# Swapping residues in an antibody Fv against an SH3 domain-containing protein

The target is an SH3 domain-containing protein from Verrucomicrobiota, and the sequence may be just one domain of it. The site combines a short helix near the C-terminus with neighbouring strands and loops.

Target sequence: MQRFTANSDYEEQDRRPIRLDVGDEVTAGPPDRAWPGWIWATDRDGNHGYIPEDDLQAIDGGRFRVTRAFDPTVLTIRRGDRLESLRQIHGWHWCRNEAGAEGWVAGYLLRPE

Starting Fv: VH: QVQLQESGPGLVKPSETLSLTCTVSGFDDDDLIIHWVRQAPGKGLEWLGVINTYGNTMYNTPFTSRLTISVDTSKNQFSLKLSSVTAADTAVYYCARFYGSVLDHWGQGTLVTVSS VL: EIVLTQSPDFQSVTPKEKVTITCRASQSVGKNLHWYQQKPDQSPKLLIKHASTLQSGIPSRFSGSGSGTDFTLTINSLEAEDAATYYCQQNVGNRITFGQGTKLEIK

This is the structural model for those sequences.
Amino acid sequence: MQRFTANSDYEEQDRRPIRLDVGDEVTAGPPDRAWPGWIWATDRDGNHGYIPEDDLQAIDGGRFRVTRAFDPTVLTIRRGDRLESLRQIHGWHWCRNEAGAEGWVAGYLLRPE
Amino acid sequence: QVQLQESGPGLVKPSETLSLTCTVSGFDDDDLIIHWVRQAPGKGLEWLGVINTYGNTMYNTPFTSRLTISVDTSKNQFSLKLSSVTAADTAVYYCARFYGSVLDHWGQGTLVTVSS
Amino acid sequence: EIVLTQSPDFQSVTPKEKVTITCRASQSVGKNLHWYQQKPDQSPKLLIKHASTLQSGIPSRFSGSGSGTDFTLTINSLEAEDAATYYCQQNVGNRITFGQGTKLEIK
Repeated sequence: MQRFTANSDYEEQDRRPIRLDVGDEVTAGPPDRAWPGWIWATDRDGNHGYIPEDDLQAIDGGRFRVTRAFDPTVLTIRRGDRLESLRQIHGWHWCRNEAGAEGWVAGYLLRPE
Repeated sequence: QVQLQESGPGLVKPSETLSLTCTVSGFDDDDLIIHWVRQAPGKGLEWLGVINTYGNTMYNTPFTSRLTISVDTSKNQFSLKLSSVTAADTAVYYCARFYGSVLDHWGQGTLVTVSS
Repeated sequence: EIVLTQSPDFQSVTPKEKVTITCRASQSVGKNLHWYQQKPDQSPKLLIKHASTLQSGIPSRFSGSGSGTDFTLTINSLEAEDAATYYCQQNVGNRITFGQGTKLEIK
């Protein structure tokens, strides 16, 4: 279990980014070299966003099946918040705060404990 | 008495790599988050990217293939390299501290001119 | 990408007048909108944070208001030293963008 303290405030406004369940299919690519490990994906409704490529399995023709549910929520944090990192992938952390809220936190906002 | 000071070459030839250093002092907190912002002559502010003391970075999308930001914590120095420069990269380059979700302290800036 | 559009681009102003500058965001940014002043040949300086909170050391003639997409910076009694370019800035979506700037000059 990896613990962090938030090194800055951050507040996200709710947007309608891509949300995916296991078994969903997306069109993805091409991978951007400057974003190693994240791939631009578009679902059949036209929603899009960067997804960890680790969570996609190629089918054919630039189509992929989702192998891990993707929740696009970005966690609102305040400097000094104690956070538990449940997943670290490609410079981002899926965190849980003391209130039980979960979401993504960019690594540059975190101080290791 | 917080200070951020950029330094760099002033003149860089097209296609070469621009290298800058931001030296930071006077903060009570050793955990720093430093943003780089540039401003072409007569133009507005353009965000380039961010780094923290632990080396975690994020880059603005247009720069992701050319930009590298790094830190040397033993010297409190943050560095920026921008490869394959053109005249469009001529700008004043600033480093700024991110604290409380804002850029509360800025360096004086350093002009880099890309010219043959 | 969240685009911030300021109005006006340029305004010629008289000392002691009330000056209003607007910033409109292409998507809601809540209160995550900040204002900077940049005097000629100087670096930007933080004026207002979180839409309406005055930064320490900034004169009380400056104020900010708004939430969501529409924001206003007000200078209640302009002084000659306030001739500068003003920028709004947001950092929602893990990326910073700035407005294009509003330049104020003294008549």

Binder residues carry HC for the heavy chain or LC for the light chain and are numbered sequentially along each; unprefixed residues are the target's. All structures and outcomes here come from prediction, and no experiment supports them.

At the start, HC I33, HC V50, HC N52, HC N56 and HC M58 gather around Y108 in the target's helix. LC CDR3 meets Y10, E12, W35 and W92, while HC CDR1 aspartates pair with R79 and R111. This design is the current lead until a variant outranks it.

## HC N52V and LC N32H

What happens when two asparagines become valine and histidine?

Predicted affinity falls with HC N52V and LC N32H. In the current lead, HC N52 rests against Y108 and hydrogen-bonds to its backbone, while LC N32 bonds to the backbone of E11. Valine's side chain cannot hydrogen-bond, but the variant yields no reliable structure, so neither swap can be singled out.

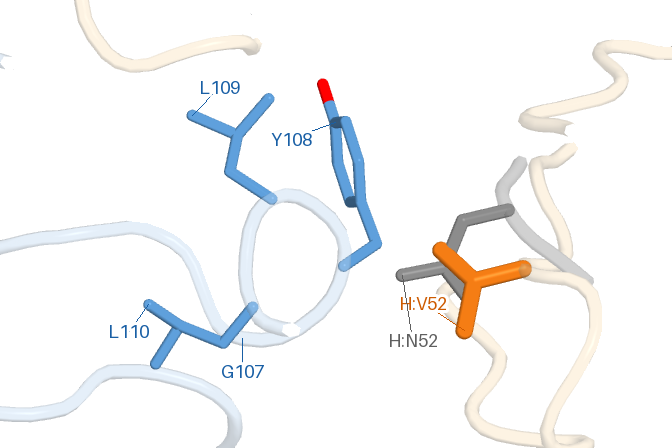
HC N52V near Y108 and L110, with the old side chain gray, the new one orange and target residues blue. These views use one predicted model apiece and draw its polar contacts as dashes; the text follows the consensus of the predictions, so the two can differ.

## LC N91W and LC G93R

How do bulkier residues fare in LC CDR3?

With LC N91W and LC G93R, the modelled interaction gets stronger, and this variant becomes the current lead. LC N91 only grazes Y10, whereas tryptophan lies against Y10, Y108 and L109 and hydrogen-bonds to Y108. LC R93 keeps the backbone bond to Y10 but drops that to E12, and HC CDR3 loses contacts with S8 and D9. Covering the hydrophobic patch plausibly outweighs these losses, though the swaps are not tested apart.

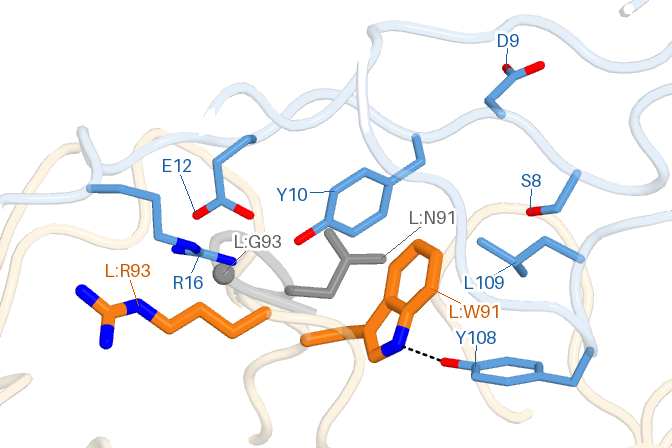
LC N91W and LC G93R with Y10, E12, Y108 and L109.

## LC R95K

Does it matter which basic residue sits here?

LC R95K is predicted to be neutral and is not kept. Lysine leans on W35 as arginine does, suggesting that either long side chain can cover the ring. LC R93 also picks up a contact with D14.

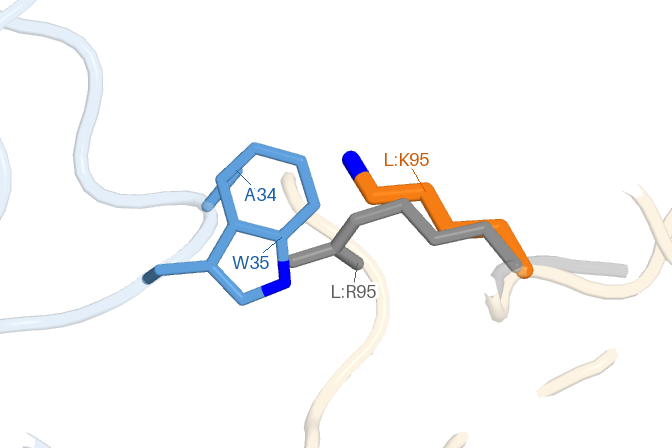
LC R95K beside A34 and W35.

## LC R93G and LC N94D

What comes of restoring glycine with an aspartate next door?

LC R93G with LC N94D ranks about level, so the current lead stays. LC D94 contacts W35 and W92 and retains a backbone bond to Y108, but gives up asparagine's contacts with Y10 and A106. The backbone bond from LC R93 to Y10 disappears as one forms from LC V92, so the loop seems to compensate.

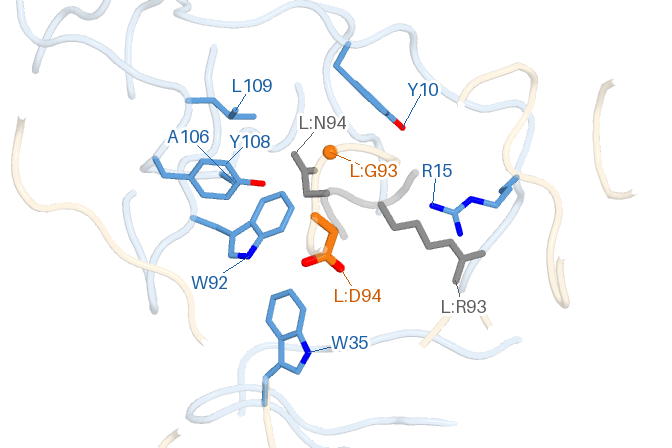
LC R93G and LC N94D among Y10, W35, W92 and Y108.

## HC Y99E

What does an acid do in HC CDR3?

Predicted affinity decreases with HC Y99E. Tyrosine lies against R79, and glutamate replaces that contact with a salt bridge. A charge pair must repay the cost of shedding water, and here it may be worth less than a ring against the arginine.

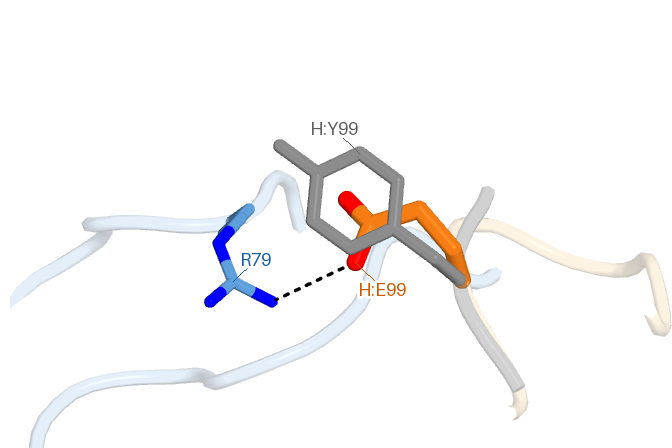
HC Y99E next to R79.

## LC N94H

How does histidine compare with asparagine in LC CDR3?

LC N94H ranks higher and joins the current lead. Histidine sits against Y10, W92 and A106, as asparagine does, but lacks its hydrogen bonds to Y10 and Y108. The contacts do not readily explain the gain, although a ring may suit these aromatic surroundings.

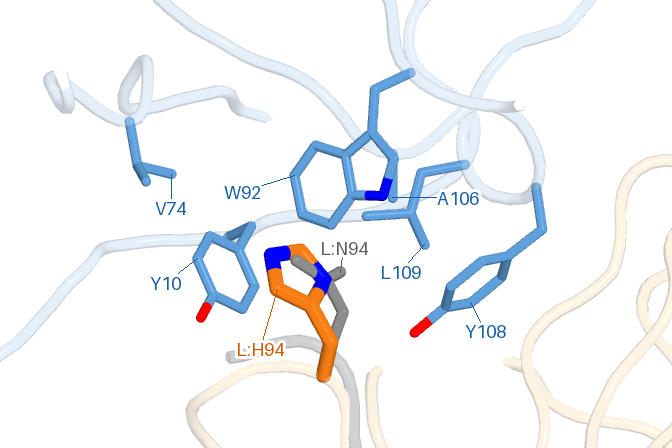
LC N94H among Y10, W92, A106 and Y108.

## HC Y54F and HC M58R

What if HC CDR2 loses a hydroxyl and gains a charge?

The modelled interaction gets much weaker with HC Y54F and HC M58R. HC F54 still meets P112 and adds R111. HC M58 spans W35, W92 and Y108, whereas arginine retains only W35. Replacing methionine with a charge in this aromatic cluster is the likelier cause, though that swap is not isolated.

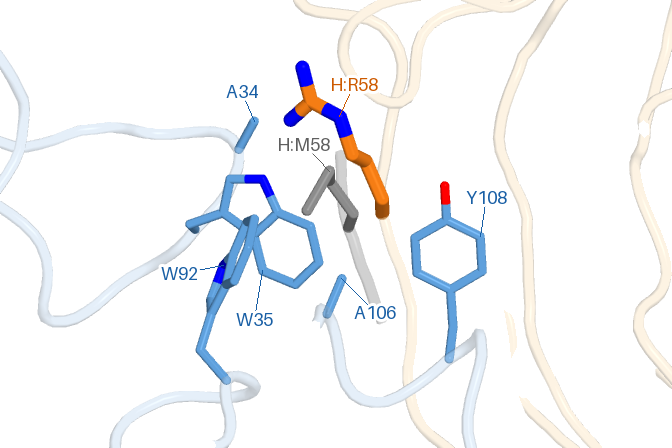
HC M58R with W35, W92 and Y108.

## HC N52H and LC R93P

What follows from a histidine in one chain and a proline in the other?

HC N52H with LC R93P ranks far lower, and the complex cannot be modelled with confidence. In the current lead, HC N52 bonds to the backbone of G107 and Y108, and the backbone of LC R93 bonds to Y10. Histidine may be too large, and proline restricts the loop and lacks an amide hydrogen. Either could be responsible.

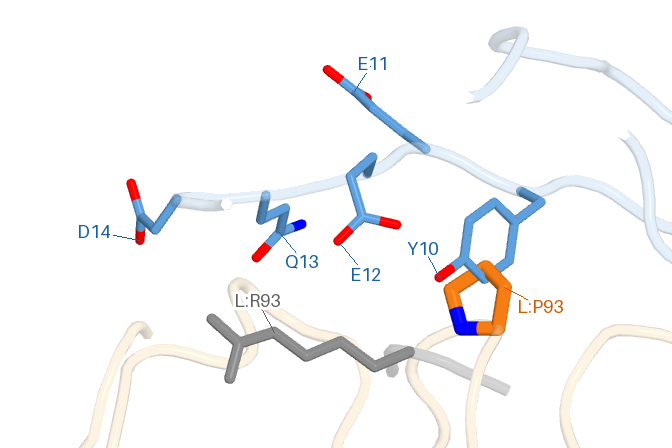
LC R93P, laid onto the earlier design's pose, near Y10, E12 and Q13.

## HC Y99F and LC V92Y

How do two aromatic swaps in the CDR3 loops play out?

Predicted affinity holds steady with HC Y99F and LC V92Y, and neither is kept. HC F99 stays against R79 without tyrosine's hydrogen bond. LC Y92 reaches Q13, where valine only brushes Y10, but LC W91 stops packing against Y108. Gains and losses may cancel.

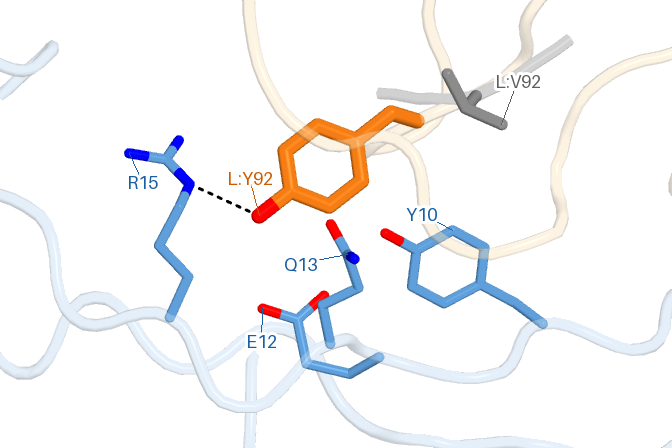
LC V92Y near Y10, E12 and Q13.

## HC Y59W and LC G30T

What is the effect of enlarging a residue in each chain?

Together, HC Y59W and LC G30T are predicted to be neutral, leaving the current lead in place. The tryptophan reaches P36 and the threonine settles against Q13, where their predecessors only skim the target. These seemingly peripheral contacts bring no net benefit.

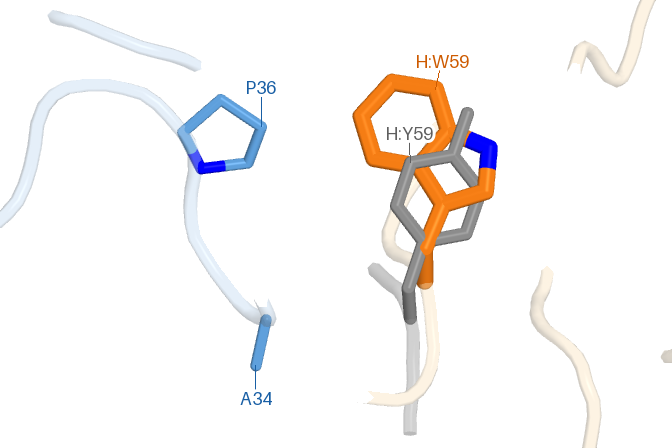
HC Y59W beside A34 and P36.

## HC V50F and LC V29T

What if two valines become phenylalanine and threonine?

Predicted affinity falls sharply with HC V50F and LC V29T, and no dependable binding geometry emerges. HC V50 sits directly against Y108, while LC V29 hardly reaches Q13. Crowding of Y108 by phenylalanine is a reasonable but unconfirmed explanation.

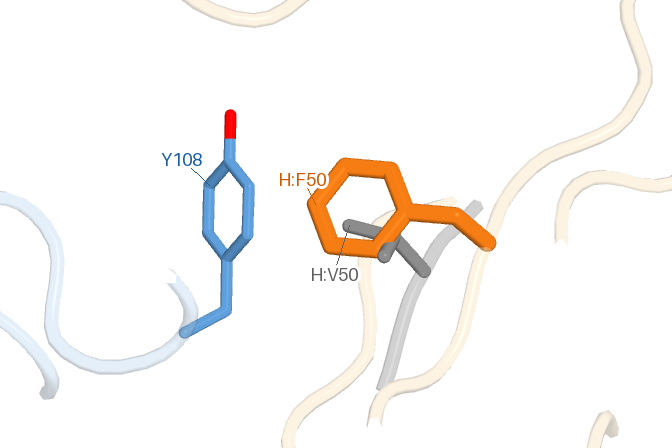
HC V50F next to Y108.

## HC I33W

How does tryptophan fare in HC CDR1?

HC I33W is predicted to be strongly deleterious. Isoleucine fits against N7 and Y108, and the variant cannot be placed reliably on the target. The space probably cannot hold an indole ring.

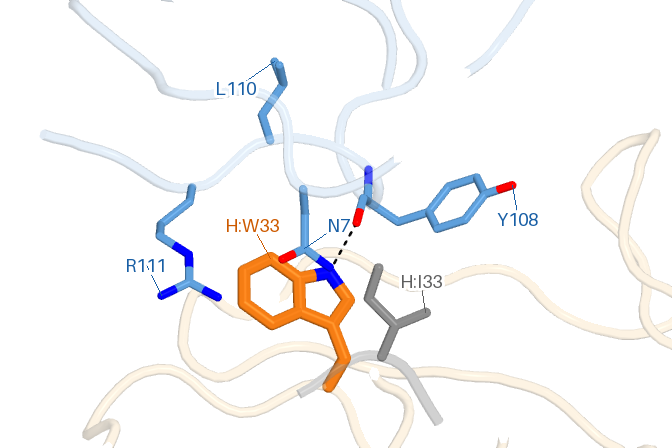
HC I33W with N7, Y108 and R111.

## HC D29E

Does the length of this acid matter?

HC D29E leaves predicted affinity essentially unchanged and is not adopted. In the current lead, the aspartate forms a salt bridge with R111, while glutamate finds no lasting partner. That bridge appears dispensable.

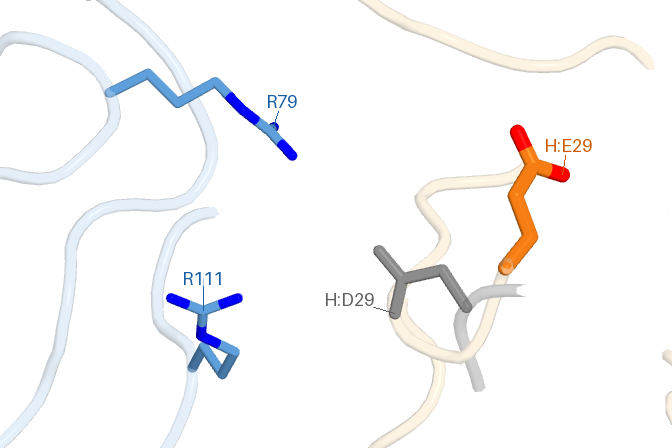
HC D29E with R79 and R111.

## HC I33T and HC Y59D

What do smaller, more polar side chains do here?

The modelled interaction gets weaker with HC I33T and HC Y59D. Threonine only grazes N7 and Y108, which isoleucine contacts fully, while HC position 59 scarcely meets A34 either way. Looser packing at HC position 33 is the likelier cause, though the pair leaves this open.

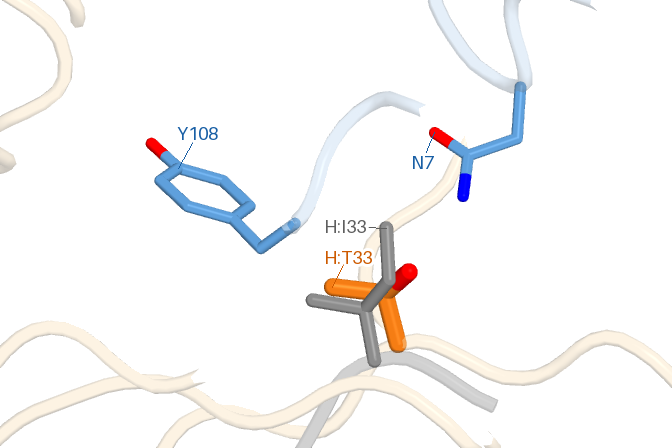
HC I33T beside N7 and Y108.

## HC V50Y and HC Y54V

What if a valine and a tyrosine trade places?

The variant with HC V50Y and HC Y54V ranks much lower and has no trustworthy modelled complex. Tyrosine may crowd Y108 where HC V50 fits, echoing the phenylalanine variant, and valine may fall short of P112, which HC Y54 contacts.

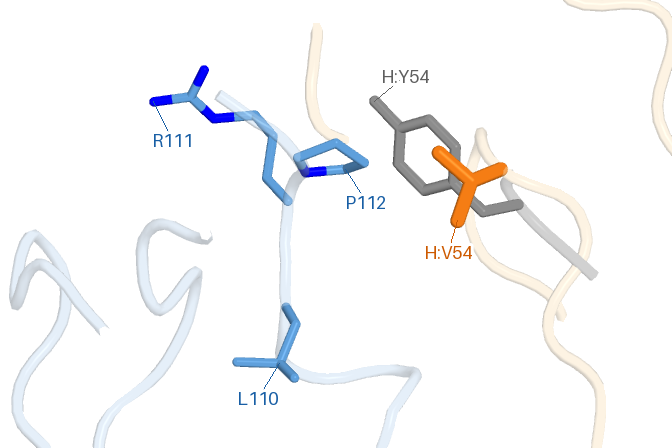
HC Y54V near L110, R111 and P112.

## LC R95Y

How does a ring compare with arginine here?

Predicted affinity rises with LC R95Y, which is carried forward. Tyrosine keeps the W35 contact and adds R33. HC N60 and HC T61 gain hydrogen bonds to R33 and the A34 backbone, respectively, as HC T64 lets go of both residues. An uncharged ring probably suits the neighbourhood of R33 better than arginine or lysine does.

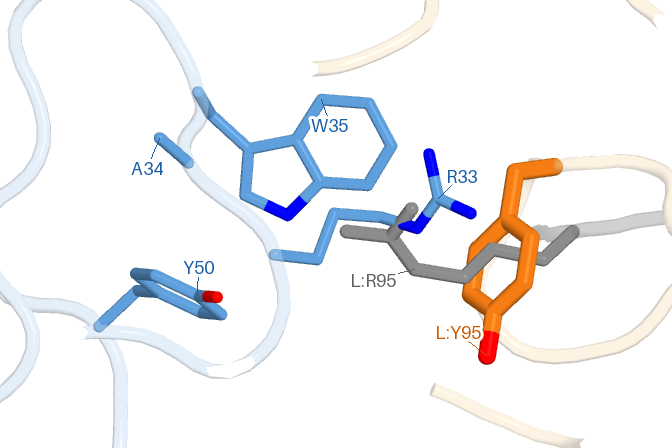
LC R95Y with R33, A34 and W35.

## HC Y99L

What happens with an aliphatic side chain in HC CDR3?

HC Y99L ranks lower. Tyrosine both lies against R79 and hydrogen-bonds to it, while leucine hardly reaches it. Taken with the glutamate and phenylalanine variants, this suggests that the flat ring matters more than the hydroxyl.

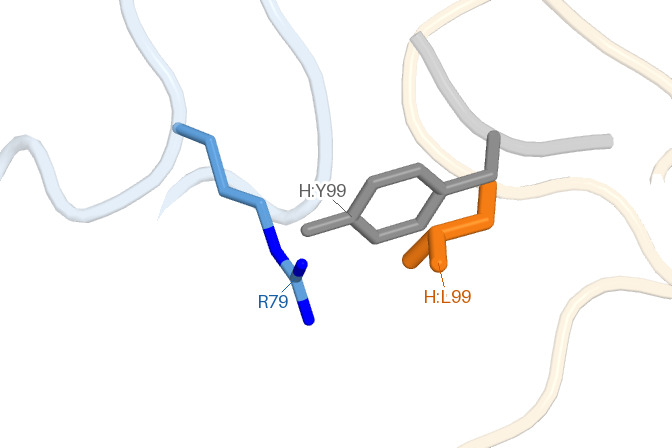
HC Y99L next to R79.

## LC Q55E and LC V92G

What results from adding an acid and removing a side chain?

Predicted affinity increases with LC Q55E and LC V92G, and both are kept. LC position 55 has no stable target contact before or after. LC G92 makes a backbone hydrogen bond to Y10, and LC R93 takes over valine's contact with Q13. Glycine may let the loop settle closer, though an indirect effect of the glutamate cannot be excluded.

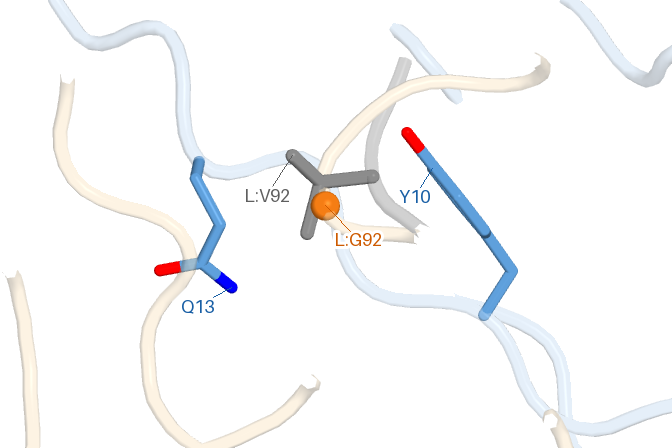
LC V92G with Y10 and Q13.

## The final design

The best design overall carries LC Q55E, LC N91W, LC V92G, LC G93R, LC N94H and LC R95Y, with the HC unchanged. It ranks far higher than the start, and its interface is predicted with confidence.

Final Fv: VH: QVQLQESGPGLVKPSETLSLTCTVSGFDDDDLIIHWVRQAPGKGLEWLGVINTYGNTMYNTPFTSRLTISVDTSKNQFSLKLSSVTAADTAVYYCARFYGSVLDHWGQGTLVTVSS VL: EIVLTQSPDFQSVTPKEKVTITCRASQSVGKNLHWYQQKPDQSPKLLIKHASTLESGIPSRFSGSGSGTDFTLTINSLEAEDAATYYCQQWGRHYITFGQGTKLEIK

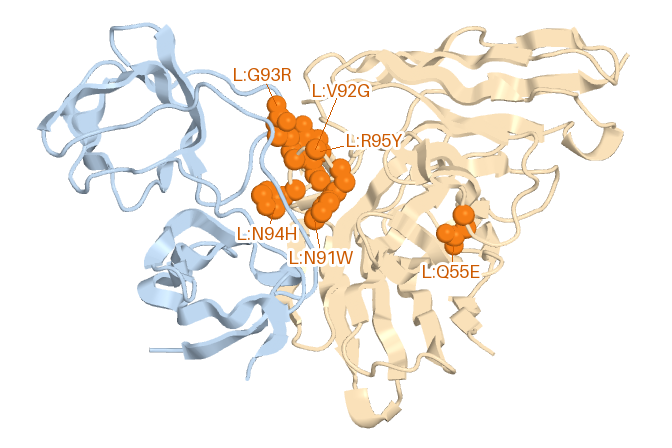
The final complex, with the target pale blue, the binder pale orange and side chains that differ from the start as orange spheres.

## What does this target want from a binder?

The predictions favor a close fit around Y108: moderately sized hydrophobic residues at HC I33, HC V50 and HC M58, and a compact amide at HC N52 to bond with the target's backbone. R79 is best met by an aromatic ring at HC position 99, while HC D31 and HC Y54 cover R111 and P112.

In LC CDR3, they favor rings: LC W91 against Y10, Y108 and L109, LC H94 against Y10 and W92, and LC Y95 against R33 and W35. Alongside these, LC G92 offers its backbone to Y10.

The variants that rank lower suggest avoiding large aromatics at HC positions 33 and 50, a small polar residue at HC position 33, replacement of HC N52, a positive charge at HC position 58, and loss of the ring at HC position 99.